Engineer: The target is a nucleic acid-binding protein from Tremellomycetes.

Target sequence: MFTPLRSIASKANTRTYHDLARVTLIGRLGADPILRETSSGKPYYTYSVATTVGPRTTDETGNRVEPPTSWHTVFAFSEASHKLLPYVGKGSTVYVEAELEMRSGGNASDGTPLPDRPLLRHQKMNVINRVRPAGEEEDEELADEQEQ

Starting minibinder sequence: SNDDEADEDEAWLADLEEQIAGLERLLAKLRKQGGGRKVTNAEFNAINRKVERLADNFSYEREYYNLDGIIRQIEQEIANLRAMLAYYRRRLAQ

Structure prediction before any mutation:
Amino acid sequence: MFTPLRSIASKANTRTYHDLARVTLIGRLGADPILRETSSGKPYYTYSVATTVGPRTTDETGNRVEPPTSWHTVFAFSEASHKLLPYVGKGSTVYVEAELEMRSGGNASDGTPLPDRPLLRHQKMNVINRVRPAGEEEDEELADEQEQ
Amino acid sequence: SNDDEADEDEAWLADLEEQIAGLERLLAKLRKQGGGRKVTNAEFNAINRKVERLADNFSYEREYYNLDGIIRQIEQEIANLRAMLAYYRRRLAQ
Repeated sequence: MFTPLRSIASKANTRTYHDLARVTLIGRLGADPILRETSSGKPYYTYSVATTVGPRTTDETGNRVEPPTSWHTVFAFSEASHKLLPYVGKGSTVYVEAELEMRSGGNASDGTPLPDRPLLRHQKMNVINRVRPAGEEEDEELADEQEQ
Repeated sequence: SNDDEADEDEAWLADLEEQIAGLERLLAKLRKQGGGRKVTNAEFNAINRKVERLADNFSYEREYYNLDGIIRQIEQEIANLRAMLAYYRRRLAQ
């Protein structure tokens, strides 16, 4: 098991060094964030951000072709995210910062090495255009994570 | 510390299990359409978009195959995900 180092303050140096691997996304939520629970009872959310790369093109008949969509699954383990994510629904346009951890893909059954796969850990979300999720309780305010 | 790591590993594996389940549902639909049929570029792109939404980082070779070839590639991705699950489940059990 590899555990990445989190932020560290050095007592013997005038500046602090932290390794950084971060993904920044601007895109749309593909579904309402889903609240889940581990076997130990720890709550977390998952959500998926859709992004596109490249311009709209034109096919041989003159019809417009949309660029391909990439899907980014993000895991929100911290309690701070618990305040915002219940109120940001499918189709919302969001800015997201997530910590990137690359995990070994292991080997296929025939021994062929598989590519590494990302784990994206939610750090921050700003909501650019909010769409209310299905079943949202209207008395709740948006969480504090919007302003950073 | 170790409990937080185990929780995060469990969450990541649960997401892999959901990817497998989604691909299996897609596979069941494709198998109903008959295996020998050739697919158009539009059909291939539609299937590929579904696969990409269901399984992050799926590597997919594009060829103008009949549906059997597409089905076999999805079956291979499911097998790869299952092998990855088994690998990480053994590590977490230790």

Analyst: All structures and binding effects discussed here are inferred by computation, not measured.

Engineer: The first mutant is A11W. In helix 1 of the binder, A11 rests against the target's Y44, F75 and F77. What does tryptophan do there?

Analyst: It is expected to hurt severely. The mutant has no reliably placed complex, so its contacts can't be described. The likely cause is size: three aromatic rings that fit around a methyl group may leave no room for an indole. The starting design remains the reference, the best design so far, on which each mutation is made.

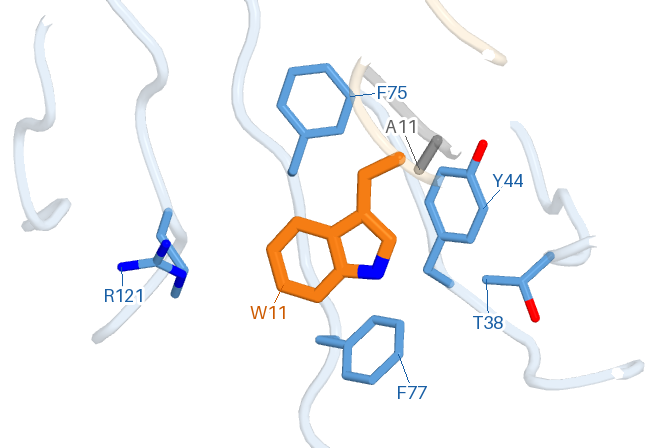
A11W, with the old side chain in gray, the new one in orange, and the target's T38, Y44, F75, F77 and R121 in blue. Dashes in these pictures mark polar contacts in a single prediction; the text counts only contacts that most of the models share.

Engineer: The binder's neighboring E10 lies against the target's T38 and S39, hydrogen bonding to both the side chain and backbone of S39. How does E10A fare?

Analyst: It is predicted to diminish binding. Alanine makes no lasting target contact. The binder's D7 picks up a hydrogen bond to S39, but D7 and E8 stop packing against the target's K42 and R121, respectively. These losses may contribute, though this mutant alone can't establish the cause. E10 stays.

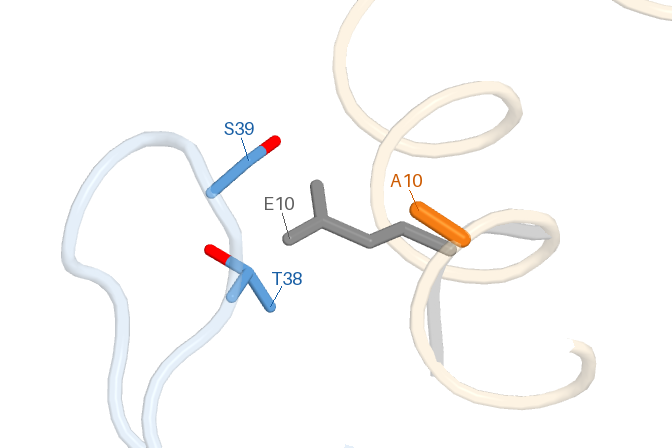
E10A beside the target's T38 and S39.

Engineer: What about E5G? E5 is also in helix 1 and has no persistent contact with the target.

Analyst: The modelled interface is about as good as before. Glycine makes no steady contact either, while the binder's Y87 now meets the target's G106. Glycine generally destabilizes helices, but perhaps costs little so near the chain's start. Ties like this leave the reference unchanged.

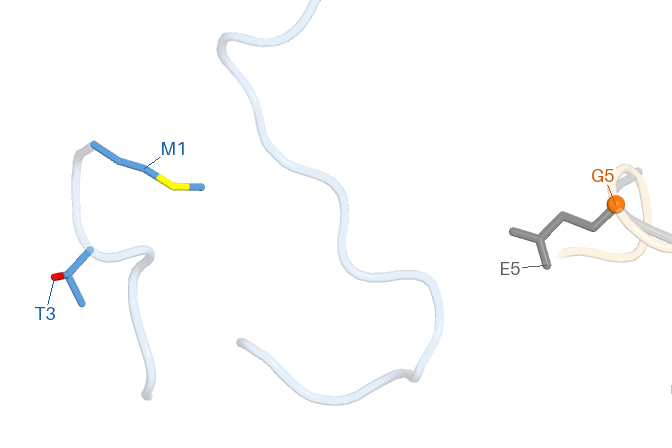
E5G with the target's M1 and T3.

Engineer: D56, in a binder loop, hydrogen bonds to the target's T73 and, through its own backbone, to R117. What comes of D56E?

Analyst: Predicted binding hardly changes. Glutamate lies against T73 and hydrogen bonds to its backbone, while the R117 bond disappears. The longer acid seems to trade one arrangement for another of similar worth.

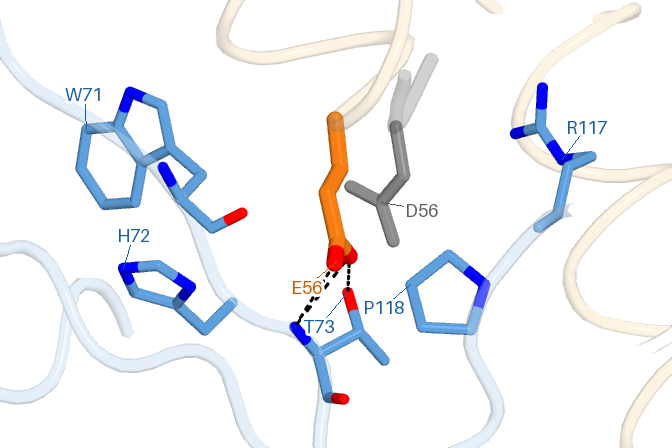
D56E near the target's W71, H72, T73, R117 and P118.

Engineer: A11Y returns to the binder alanine facing the target's Y44, F75 and F77. How does tyrosine compare?

Analyst: The modelled interface deteriorates sharply. Tyrosine touches the target's T38, K42, Y44 and F77 but not F75, and the binder shifts position. Its D4 loses a salt bridge to K42, its D7 lets go of T38, and its E8 sits near the target's like-charged E101, although its E10 gains hydrogen bonds. The ring probably fits only by displacing the helix.

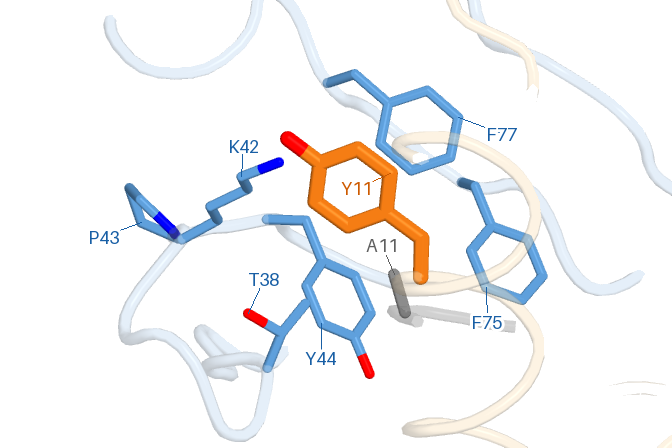
A11Y among the target's T38, K42, Y44, F75 and F77.

Engineer: W12, in helix 1, presses against the target's F75, R103 and L119. What is the prediction for W12F?

Analyst: It is expected to neither help nor hurt. Phenylalanine keeps the same partners, suggesting that a smaller aromatic ring suffices. Elsewhere, the binder's Y87 and Y88 gain packing with the target's S104 and R103, respectively, while its R91 brings a like charge close to R103.

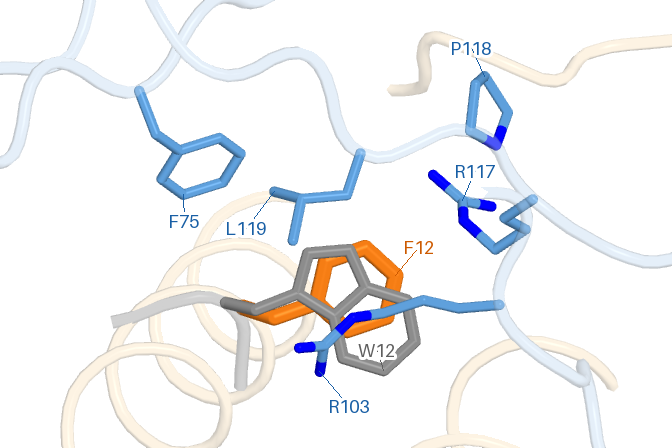
W12F with the target's F75, R103, R117, P118 and L119.

Engineer: And A11S, which adds a hydroxyl to the methyl group lying against the target's Y44, F75 and F77?

Analyst: That is predicted to diminish binding greatly. Serine touches the same rings, so the contacts alone don't explain it. A plausible reason is the cost of burying a hydroxyl without a hydrogen-bond partner. Together with tryptophan and tyrosine, it suggests that this position needs to be both small and nonpolar.

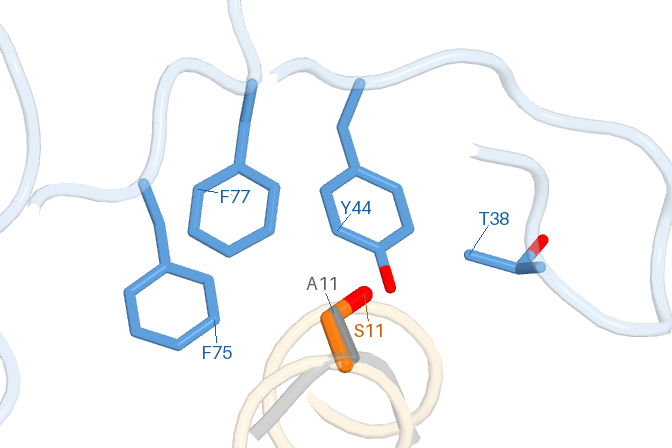
A11S facing the target's T38, Y44, F75 and F77.

Engineer: The binder's loop residue N57 leans on the target's P118. Does N57E change anything?

Analyst: The modelled interface holds level. Glutamate leans on P118 too and forms no salt bridge, so the added charge apparently brings little.

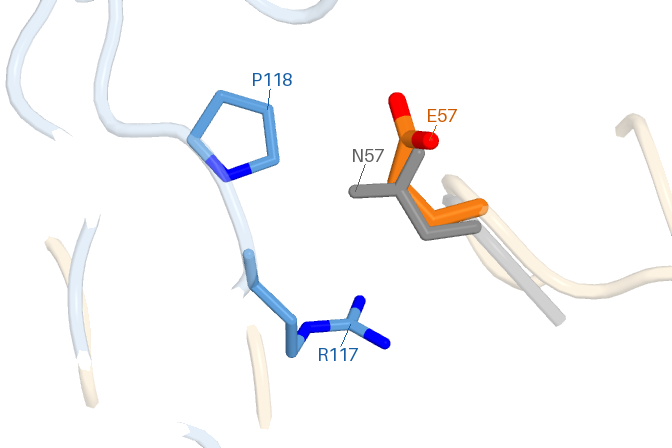
N57E next to the target's R117 and P118.

Engineer: D7, in helix 1, hydrogen bonds to the target's T38 and S40 and sits against T38 and K42. How about D7L?

Analyst: It is expected to make little difference. Leucine gives up the hydrogen bonds but contacts T38, K42 and the target's F77. The binder's D4 loses its salt bridge and its E8 nears the target's E101, while its W12 reaches the target's R117 and P118. Extra nonpolar packing may offset the polar losses.

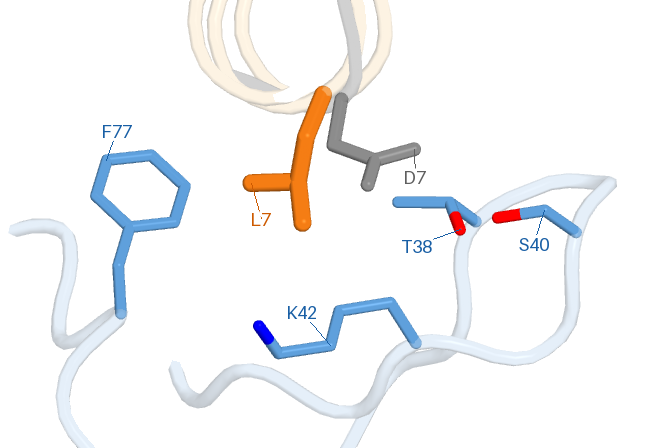
D7L with the target's T38, S40, K42 and F77.

Engineer: Over in helix 3, N80 touches L114 in a target loop. What does N80L do?

Analyst: Binding is predicted to stay about the same. Leucine settles on the target's P115 instead, while the binder's M84 takes up L114 and its Y87 meets the target's G106. This looks like packing rearranged without net benefit.

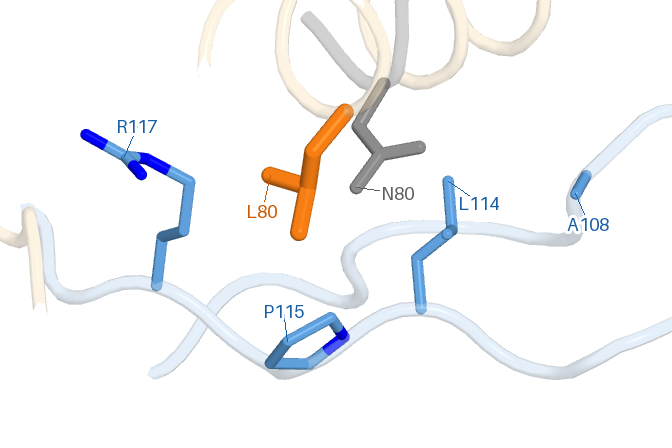
N80L near the target's A108, L114, P115 and R117.

Engineer: And if that same asparagine beside the target's L114 becomes aromatic, as N80Y?

Analyst: The expected effect is again neutral. Tyrosine covers L114 and P115 and hydrogen bonds to the P115 backbone. The binder's W12 and L16 also gain contact with the target's R117. More contacts need not mean a better design, and these don't explain the tie.

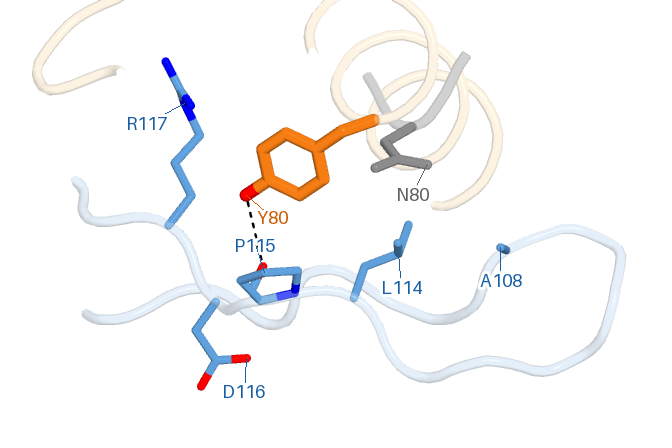
N80Y alongside the target's L114, P115, D116 and R117.

Engineer: R53, in helix 2, lies on the target's W71 and hydrogen bonds to the backbone of its G30. What happens with R53A?

Analyst: The modelled interface neither improves nor deteriorates appreciably. Alanine still touches W71 but loses the G30 bond, which suggests that this bond contributes little.

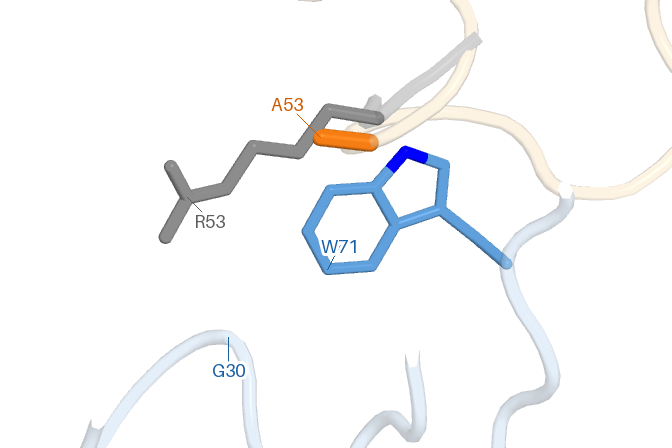
R53A with the target's G30 and W71.

Engineer: Q19, in helix 1, hydrogen bonds to the target's R117. How does Q19D compare with the reference?

Analyst: Predicted binding is essentially unchanged. The binder's D19 and D15 both form salt bridges with R117, and its W12 gains contacts with R117 and P118. However, its R53 and D56 lose their hydrogen bonds to the target's G30 and T73. Gains and losses may cancel, and salt bridges often yield little when they compete with water.

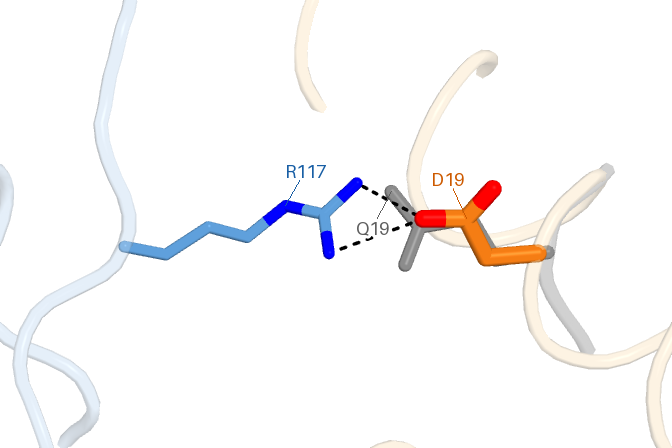
Q19D and the target's R117.

Engineer: D56P alters the binder loop aspartate that hydrogen bonds to the target's T73 and R117. What is the result?

Analyst: It is predicted to boost binding, and this mutant becomes the reference. Proline makes neither hydrogen bond and rests on the target's W71. The binder's W12 gains packing with R117 and P118, and its Y87 with the target's S104, while its Q19 releases R117. Proline's nonpolar ring suits an aromatic surface, and its restricted backbone may hold the loop in a useful shape. Glutamate offers neither feature, which could explain its tie.

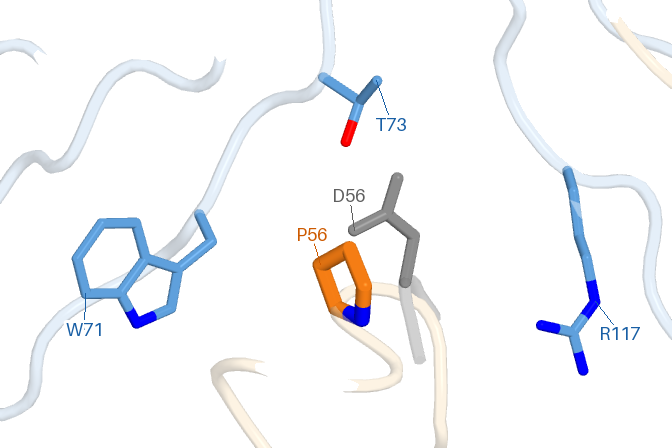
D56P beside the target's W71, T73 and R117.

Engineer: With D56P carried forward, what about E10Y? The binder's E10 is the glutamate that contacts the target's T38 and hydrogen bonds to S39.

Analyst: It is expected to be roughly neutral, so E10 stays. Tyrosine finds no stable partner, and the binder's D7 and E8 change contacts much as in E10A. Losing E10's hydrogen bonds therefore can't by itself explain alanine's result. The two mutants have different references, and their contacts don't account for the different outcomes.

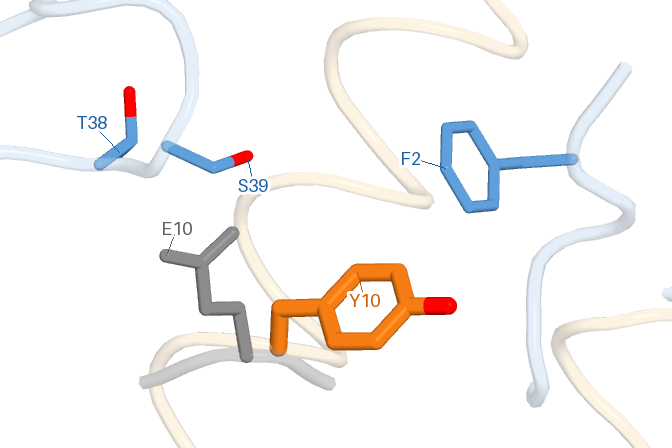
E10Y with the target's F2, T38 and S39.

Engineer: E52, in helix 2, only grazes the target's T69 and W71. How does E52R fare?

Analyst: The modelled interface improves, making D56P/E52R the reference. Arginine hydrogen bonds to the backbone of T69, in a target loop. Its long side chain can donate a hydrogen bond to a carbonyl, as glutamate cannot, which probably explains the gain. The charge reversal may also matter, though no salt bridge appears.

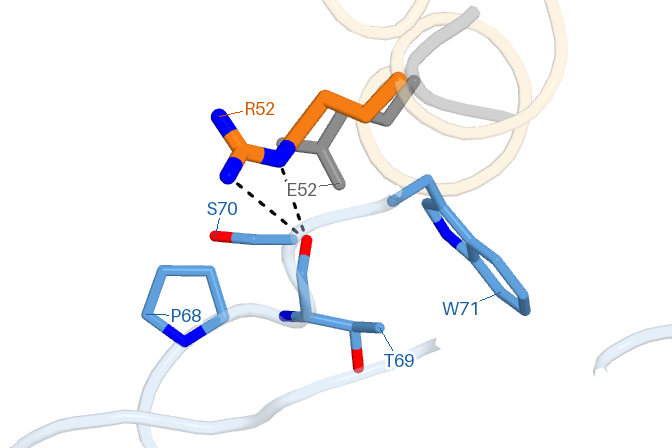
E52R near the target's P68, T69, S70 and W71.

Engineer: Next door, the binder's R53 still touches the target's W71 and bonds to the G30 backbone. What does R53Y bring?

Analyst: No real change in binding is predicted. Tyrosine keeps the W71 contact without the G30 bond, and the binder's R52 gains packing against the target's P68. An aromatic ring seems to serve W71 no better than arginine does.

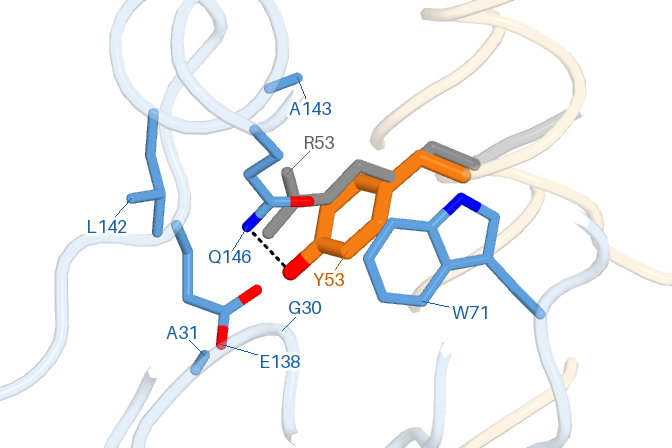
R53Y with target residues including G30, A31 and W71.

Engineer: And R53K, at that same arginine contacting the target's G30 and W71?

Analyst: The modelled interface is on a par with the reference, so R53 stays. Lysine also touches W71 and lacks the G30 bond. Taken with alanine and tyrosine, this implies that neither the bond nor the positive charge is essential here.

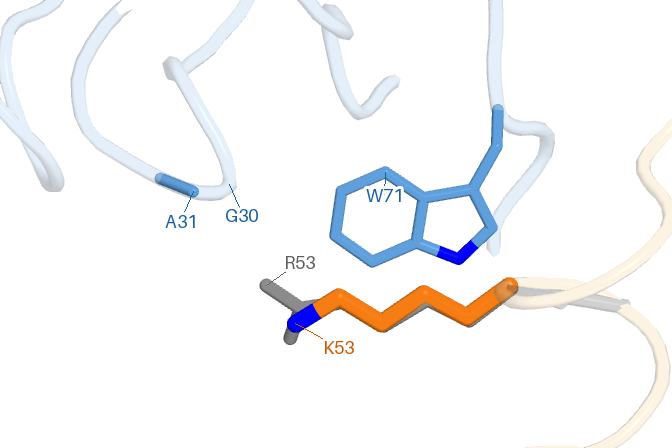
R53K beside the target's G30, A31 and W71.

Engineer: Which design comes out best overall?

Analyst: It is D56P/E52R, which is predicted to bind far better than the starting design and has a confidently modelled interface.

Its sequence: SNDDEADEDEAWLADLEEQIAGLERLLAKLRKQGGGRKVTNAEFNAINRKVRRLAPNFSYEREYYNLDGIIRQIEQEIANLRAMLAYYRRRLAQ

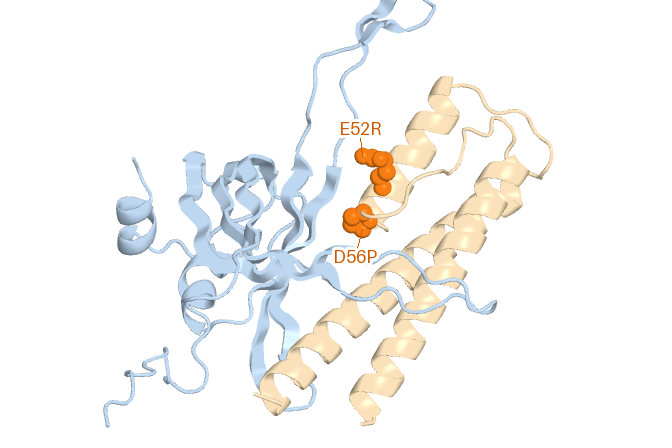
The whole final complex, with the target in pale blue, the binder in pale orange and the D56P/E52R side chains as orange spheres.

Engineer: What does this target want from a binder?

Analyst: The predictions favor a helix lying close against the target's strands, with alanine at binder position 11 facing Y44, F75 and F77. Beside it, either tryptophan or phenylalanine at 12 covers the target's F75, R103 and L119. The binder's acidic D4, E8, D9 and E18 pair with the target's K42, R121, R103 and R36, respectively, though no mutant isolates their worth. Glutamate at 10 is favored over alanine, with tyrosine tolerated.

Around the target's W71 and T69, the predictions favor proline at binder position 56 for nonpolar packing and arginine at 52 to reach the target backbone. Binder positions 5, 7, 19, 53, 57 and 80 accept the substitutions tried without clear gain, even where contacts are added. Above all, the predictions favor avoiding bulk or polarity at position 11.